Client: The target is fatty acid-binding protein 5: MASLKDLEGKWRLMESHGFEEYMKELGVGLALRKMAAMAKPDCIITCDGNNITVKTESTVKTTVFSCNLGEKFDETTADGRKTETVCTFQDGALVQHQQWDGKESTITRKLKDGKMIVECVMNNATCTRVYEKVQ

My starting minibinder is: ELSEEERERFLEVMEPKLEELMDEMKRRKGAEEARRFRKLAFIVLRMGESPEEQVEVMADIAAYVLEDVDEDDAEELYREIERRFRQ

Predicted complex (target, then binder):
């Protein structure tokens, strides 16, 4: 069974499916959705005990958050939402649950065949993004 | 009927307006962020398949850059330009 430590490292986006639809469900405007769809970010995950840091780097924008598992924190997302967020580790996956304005979205990160599979869900919209490890 | 020529002529109307938004973004968010954003913003505007889509693009960018401008108000401004262009 994969552990949180196994997600640690630098990951590069290789595949993306459903991302524009997911962003549209989030309320992201047309121009920003198209811009984000052209980005090929790197995701850097570090873990120090119960503390995790997730940094996303692209040519357009860099975002970062750090938190302790199970503890709510205020997050400013890349698209500008101000969310109340909690991260947990469940069934081999890092689960990031965001809440704002009576809405919610869940981002799940897990290993499969040496790749990090990221699933983003908002209402009926589901996005899958596949990252590969970078040295 | 809408043609590639009409689309290109409308871009000539919109591109100067986008440049104005990028100048404002430079003032509000800094030159480096504006420079990176500008490259993608012009690509996305030019990818628009119709004046209607280009209006939507401009409204979204305006709301993002100006922060205090309601997207619906920005969209109405650019849609009025489209109406006059098409009439």
């Amino acid at each position: 069974m994969a552990s949180l430590k196994d997600l640690e490292g630098k990951w590069r986006l290789m595949e993306s499916h459903g991302f524009e639809e997911y962003m549209k469900e989030l309320g992201v405007g047309l121009a920003l959705r198209k811009m984000a769809a052209m980005a090929k970010p790197d995701c850097i995950i570090t873990c120090d005990g119960n503390n995790i840091t997730v940094k996303t780097e692209s040519t357009v924008k860099t975002t970062v958050f750090s938190c302790n598992l199970g503890e709510k924190f205020d997050e400013t997302t890349a698209d500008g939402r101000k969310t109340e967020t909690v991260c947990t580790f469940q069934d081999g996956a890092l689960v990031q649950h965001q809440q704002w304005d009576g809405k919610e979205s869940t981002i799940t990160r897990k290993l499969k065949d040496g790749k990090m599979i990221v699933e983003c869900v908002m209402n009926n919209a589901t996005c899958t993004r596949v990252y590969e490890k970078v040295q | 009927e809408l043609s590639e020529e009409e689309r290109e002529r409308f871009l000539e109307v919109m591109e100067p307006k986008l440049e104005e938004l990028m100048d404002e973004m430079k003032r509000r968010k800094g030159a480096e962020e504006a420079r990176r954003f500008r490259k993608l913003a012009f690509i996305v505007l030019r990818m628009g398949e119709s004046p209607e889509e280009q209006v939507e693009v401009m409204a979204d960018i305006a709301a993002y850059v100006l922060e205090d401008v309601d997207e619906d108000d920005a969209e109405e401004l650019y849609r009025e330009i489209e109406r006059r262009f098409r009439q």

Consultant: All structures and outcomes here are computed predictions, with no binding measurements behind them.

Client: The first step is R36H, I43V and D60K. Binder R36 grazes target T59, I43 rests on target M38, and D60 hydrogen-bonds to the target backbone at L30, A31 and L32.

Consultant: Predicted affinity falls sharply, and no reliable pose emerges. Lysine cannot accept hydrogen bonds as aspartate does, making D60K a suspect, though three swaps share the result. The start remains our reference, the best design so far.

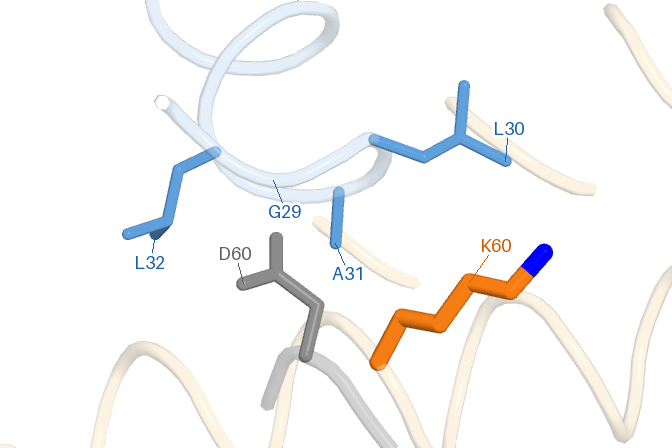
D60K overlaid on the reference pose near target G29 to L32, with the old side chain gray, the new one orange and the target blue. These views use one predicted model apiece and draw its polar contacts as dashes; the discussion ignores those that don't recur across predictions.

Client: What about L40H, E71M and D72E? Only L40 touches the target, at M35 and V60.

Consultant: The set is predicted to be harmless, with no gain, so the reference stays. H40 adds target M38 and a hydrogen bond to T59, perhaps offset by the cost of burying a polar ring.

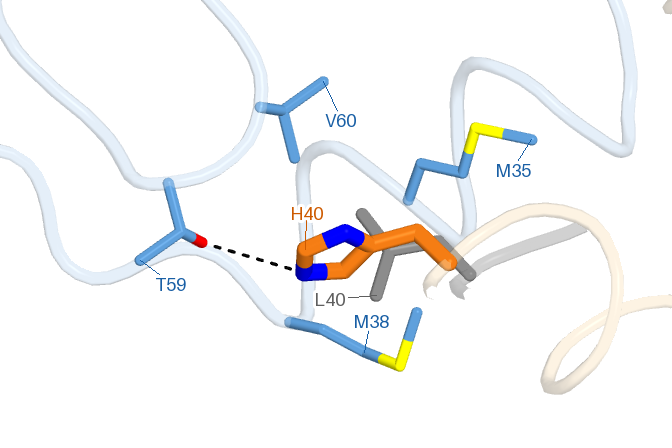
L40H beside target M35, M38, T59 and V60.

Client: Next come M25Y, M47Q and Q54I, where no old residue has a steady target contact.

Consultant: This design is predicted to bind more tightly and becomes the reference. Q47 brushes target K34 and M38, which hardly explains the gain.

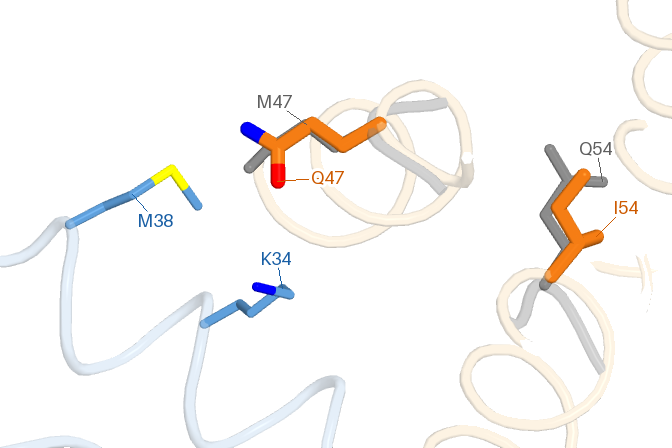
M47Q and Q54I, with target K34 and M38.

Client: Suppose L40H and E71M return with P16A? L40 now lies against target M35 and M38; the others make no contact.

Consultant: Predicted affinity rises, and all three carry forward. H40 also reaches target T59 and V60. Binder E33 gains a salt bridge to target K61, and R36 a hydrogen bond to the S58 backbone. A better fit along that loop may help, but no single swap can take credit.

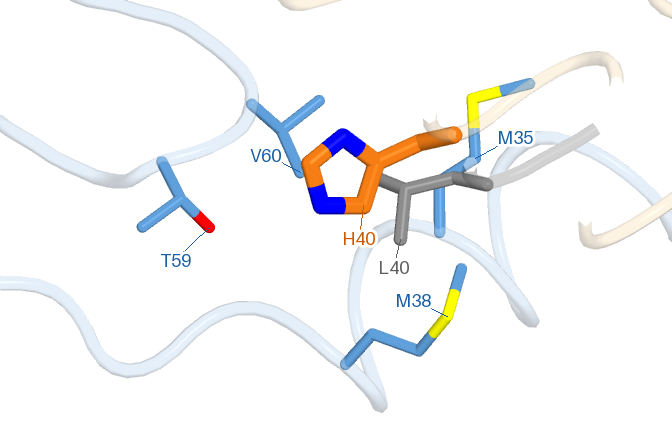
L40H among target M35, M38, T59 and V60.

Client: And D23E, K26A and A62L, all at positions without target contacts?

Consultant: The variant underperforms in silico and is dropped. The new residues make no contacts either, yet binder E33 loses its salt bridge, suggesting an indirect effect.

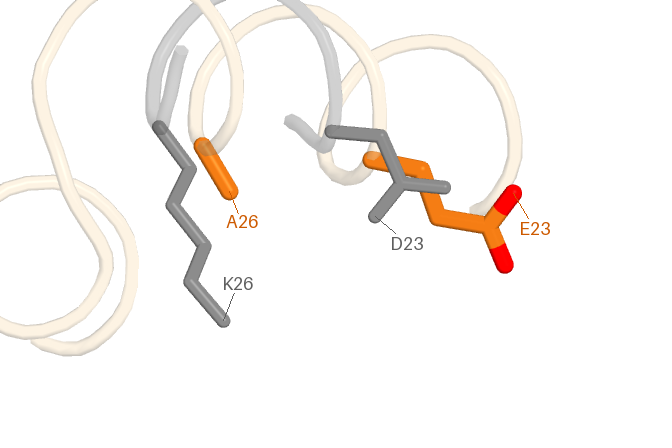
D23E and K26A, with no target residue near enough to draw.

Client: Take I43V, Q47R and E53D. I43 meets target M38, Q47 grazes target K34, and E53 forms a salt bridge with that lysine.

Consultant: We keep the reference, as this is expected to be a much weaker binder. V43 retains M38 and R47 brushes it, but D53 seems too short to reach K34. Binder E33 and R36 also lose polar contacts.

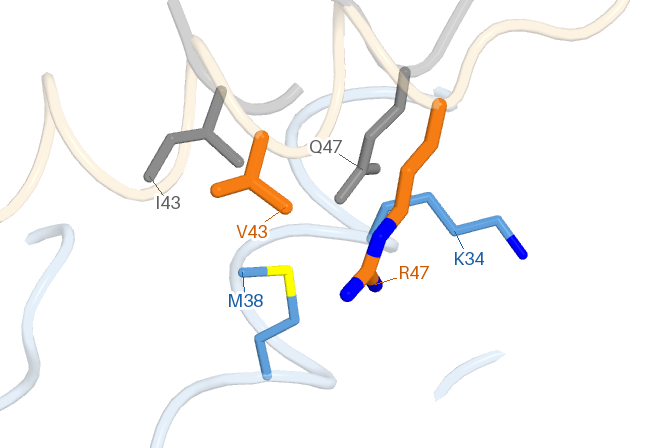
I43V and Q47R beside target K34 and M38.

Client: How about R36T, D60V and Y64L? R36 hydrogen-bonds to target S58 and T62, D60 to the backbone of target L30 to L32, and Y64 to target K61 and A78.

Consultant: They are predicted to be very harmful, leaving no trustworthy pose, and are discarded. Valine and leucine side chains cannot hydrogen-bond, and threonine lacks arginine's reach, so several anchors probably go together.

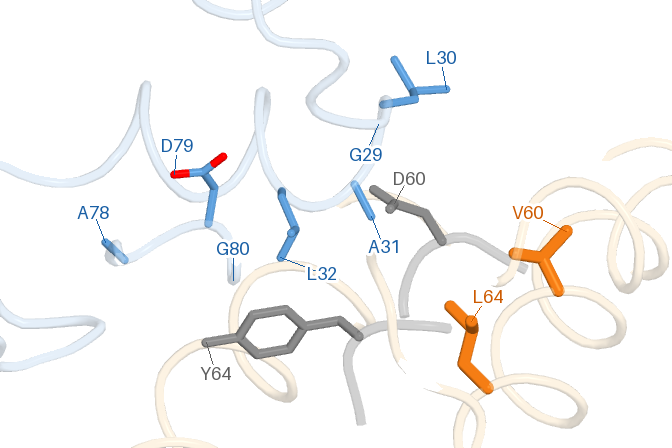
Y64L and D60V overlaid on the reference pose, with target G29 to L32 and A78 to G80.

Client: Then R36I, E53L and V57I? R36 holds the target's S58 loop, E53 pairs with target K34, and V57 sits against target L30 and A31.

Consultant: Predicted affinity falls, so the reference stands. I57 keeps both neighbors, but I36 retains only target T59, and L53 merely skims L30. Binder E33 and Y64 lose polar bonds too. Hydrophobic contact apparently cannot replace that network.

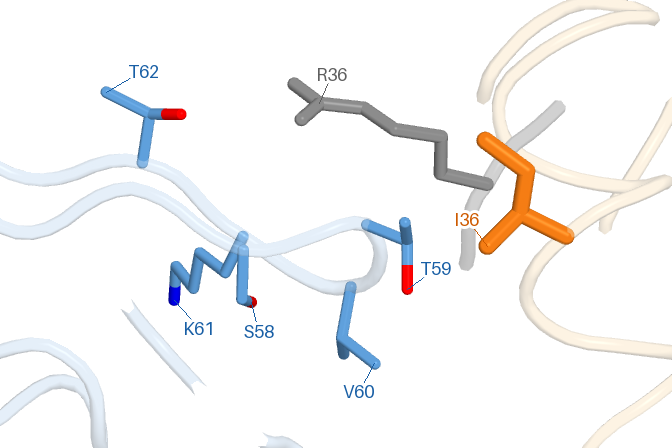
R36I near target S58 to T62.

Client: Consider A41V, Q47S and E56S. A41 lightly touches target M35, Q47 grazes target K34, and E56 leans on target L30.

Consultant: This one is predicted to bind more weakly and is set aside. V41 presses on M35 and S47 hydrogen-bonds to K34, but S56 hardly reaches L30, and binder R36 and F37 lose contacts. Those losses may outweigh the gains.

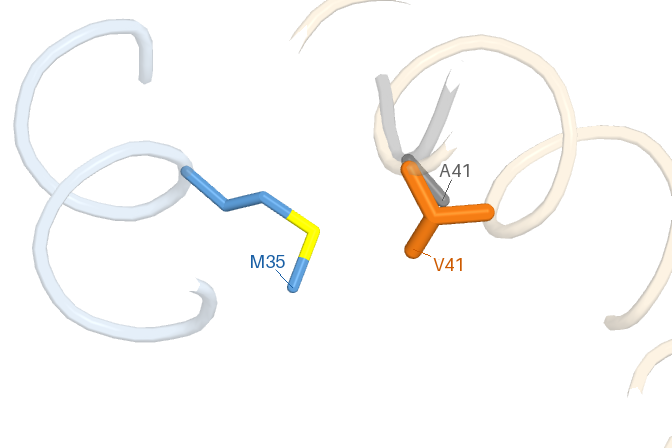
A41V next to target M35.

Client: What happens with K29Q, A63S and D72E? None of these positions steadily touches the target.

Consultant: The design outperforms in silico and takes over as the reference. The new residues stay off the target too, so contacts offer no explanation.

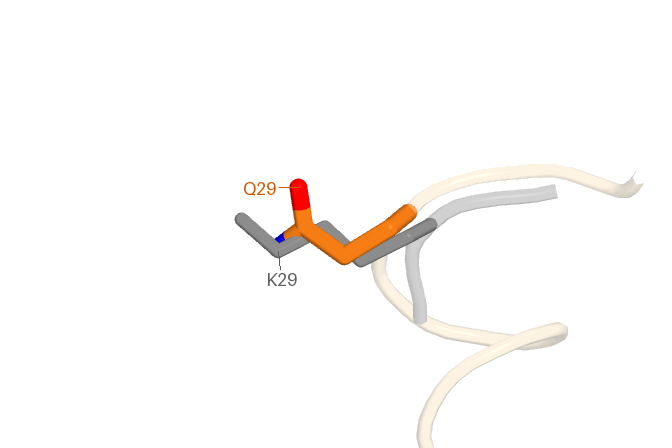
K29Q, with no target residue within drawing range.

Client: Now Y25S, E33K and A41M. In this reference, Y25 hydrogen-bonds to target K61, E33 pairs with the same lysine, and A41 skims target M35.

Consultant: Predicted affinity drops steeply, with no dependable pose, and nothing is kept. Plausibly K33 repels K61 while serine falls short of it; methionine might also crowd M35.

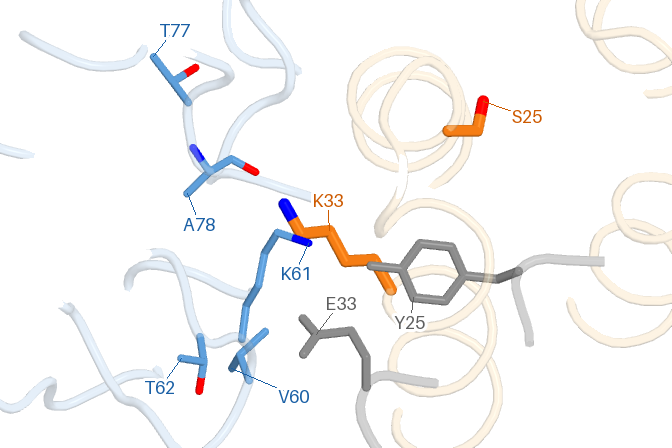
E33K and Y25S overlaid on the reference pose, with target V60, K61, T62, T77 and A78.

Client: And E33D, F37W and Y64H? E33 and Y64 both engage target K61, Y64 also meets target L32, A78 and D79, and F37 covers target L32 and M35.

Consultant: Together they are predicted to be harmful, so we pass. W37 keeps its contacts, but H64 holds only L32, and D33 loses the salt bridge. Binder Y25 releases K61 as well. Its partners probably need their full length.

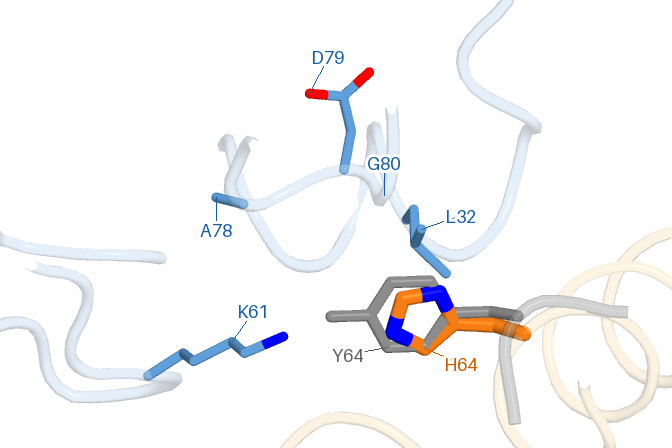
Y64H with target L32, K61, A78, D79 and G80.

Client: What of Q47H, E53D and E56Q? Q47 brushes target K34, E53 pairs with it, and E56 contacts target L30.

Consultant: The variant underperforms badly in silico, leaving the reference in place. Q56 still meets L30, H47 loses contact, and D53 again misses K34. Both E53D variants fare poorly, which suggests length matters, though neither isolates it.

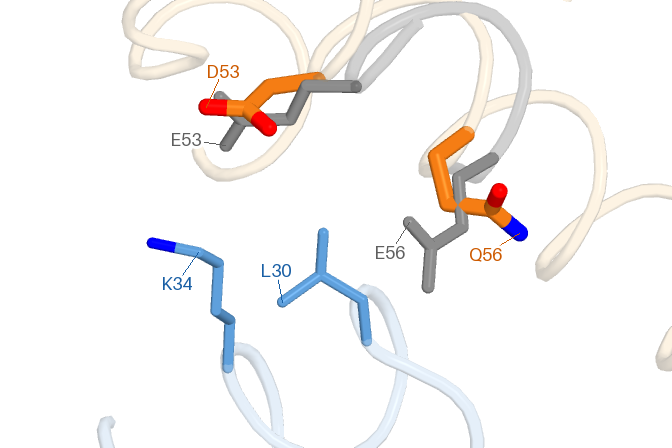
E53D and E56Q near target L30 and K34.

Client: Try Y25R, A41S and I43M. Y25 bonds to target K61, A41 grazes target M35, and I43 rests on target M38.

Consultant: It is predicted to bind far more weakly and is not kept. S41 still grazes M35, but R25 leaves K61, perhaps through charge repulsion, and M43 scarcely meets M38. Binder R36 also loses both hydrogen bonds.

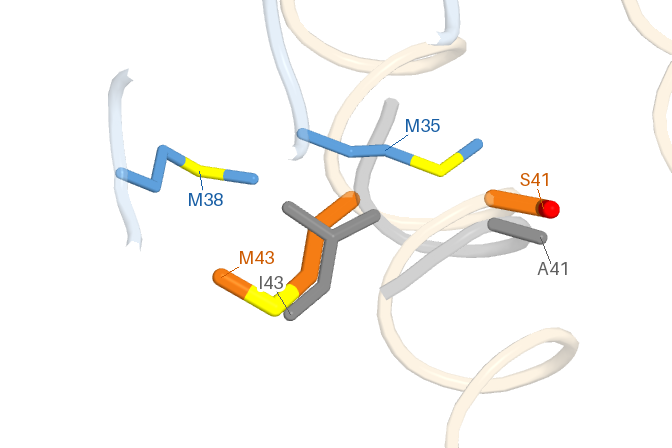
I43M and A41S beside target M35 and M38.

Client: How do E33D, R36N and E56V fare? E33 pairs with target K61, R36 spans target S58, T59, V60 and T62, and E56 touches target L30.

Consultant: The result is expected to be a weaker binder, so the reference holds. V56 keeps L30, and N36 keeps T59 and V60 without the hydrogen bonds. Binder D33 and Y25 miss K61. Shorter polar side chains apparently cannot span the gap.

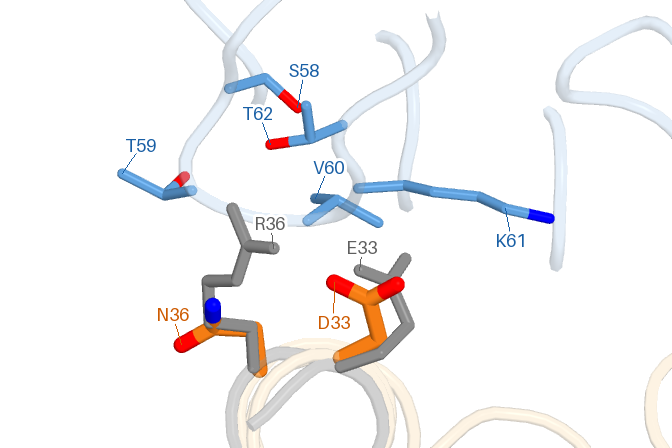
R36N and E33D along target S58 to T62.

Client: And E33V, V44L and I61V? E33 pairs with target K61, V44 nestles against target A31 and K34, and I61 against target A31 and M35.

Consultant: Predicted affinity falls a long way, and no credible pose remains. V33 cannot form a salt bridge, and resizing the other two may spoil the fit around A31.

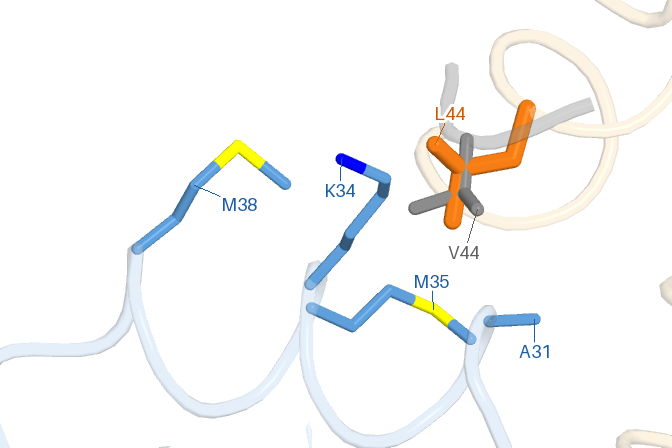
V44L with target A31, K34, M35 and M38.

Client: Which design is best overall?

Consultant: The current reference, predicted to bind much more tightly than the start. It carries P16A, M25Y, K29Q, L40H, M47Q, Q54I, A63S, E71M and D72E.

Its sequence is: ELSEEERERFLEVMEAKLEELMDEYKRRQGAEEARRFRKHAFIVLRQGESPEEIVEVMADIASYVLEDVDMEDAEELYREIERRFRQ

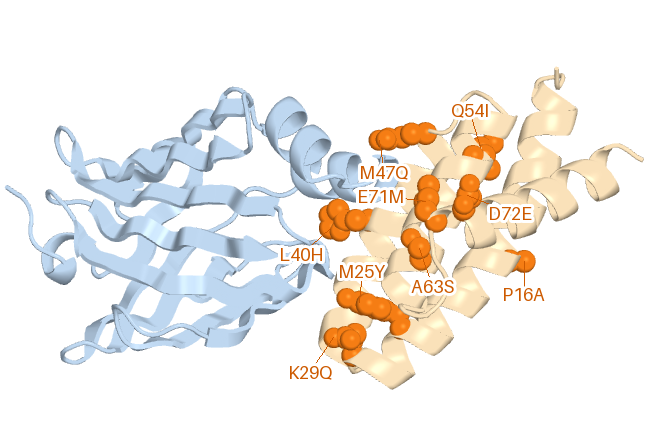
The final complex, with the target pale blue, the binder pale orange and the changed side chains as orange spheres.

Client: So what does this target want?

Consultant: The predictions favor a snug hydrophobic face, binder F37, I43, V44, V57 and I61, against the target helix from L30 to M38. Aspartate at binder position 60 accepts hydrogen bonds from that helix's exposed backbone, and H40 links the helix to the target loop at T59 and V60.

Around this core, they favor long polar side chains: binder E53 for target K34, R36 for target S58 and T62, and E33, Y25 and Y64 for target K61. They disfavor shortening these, making them hydrophobic, replacing D60, or placing positive charge beside K61. Since swaps always come in groups, each single-position preference remains an inference.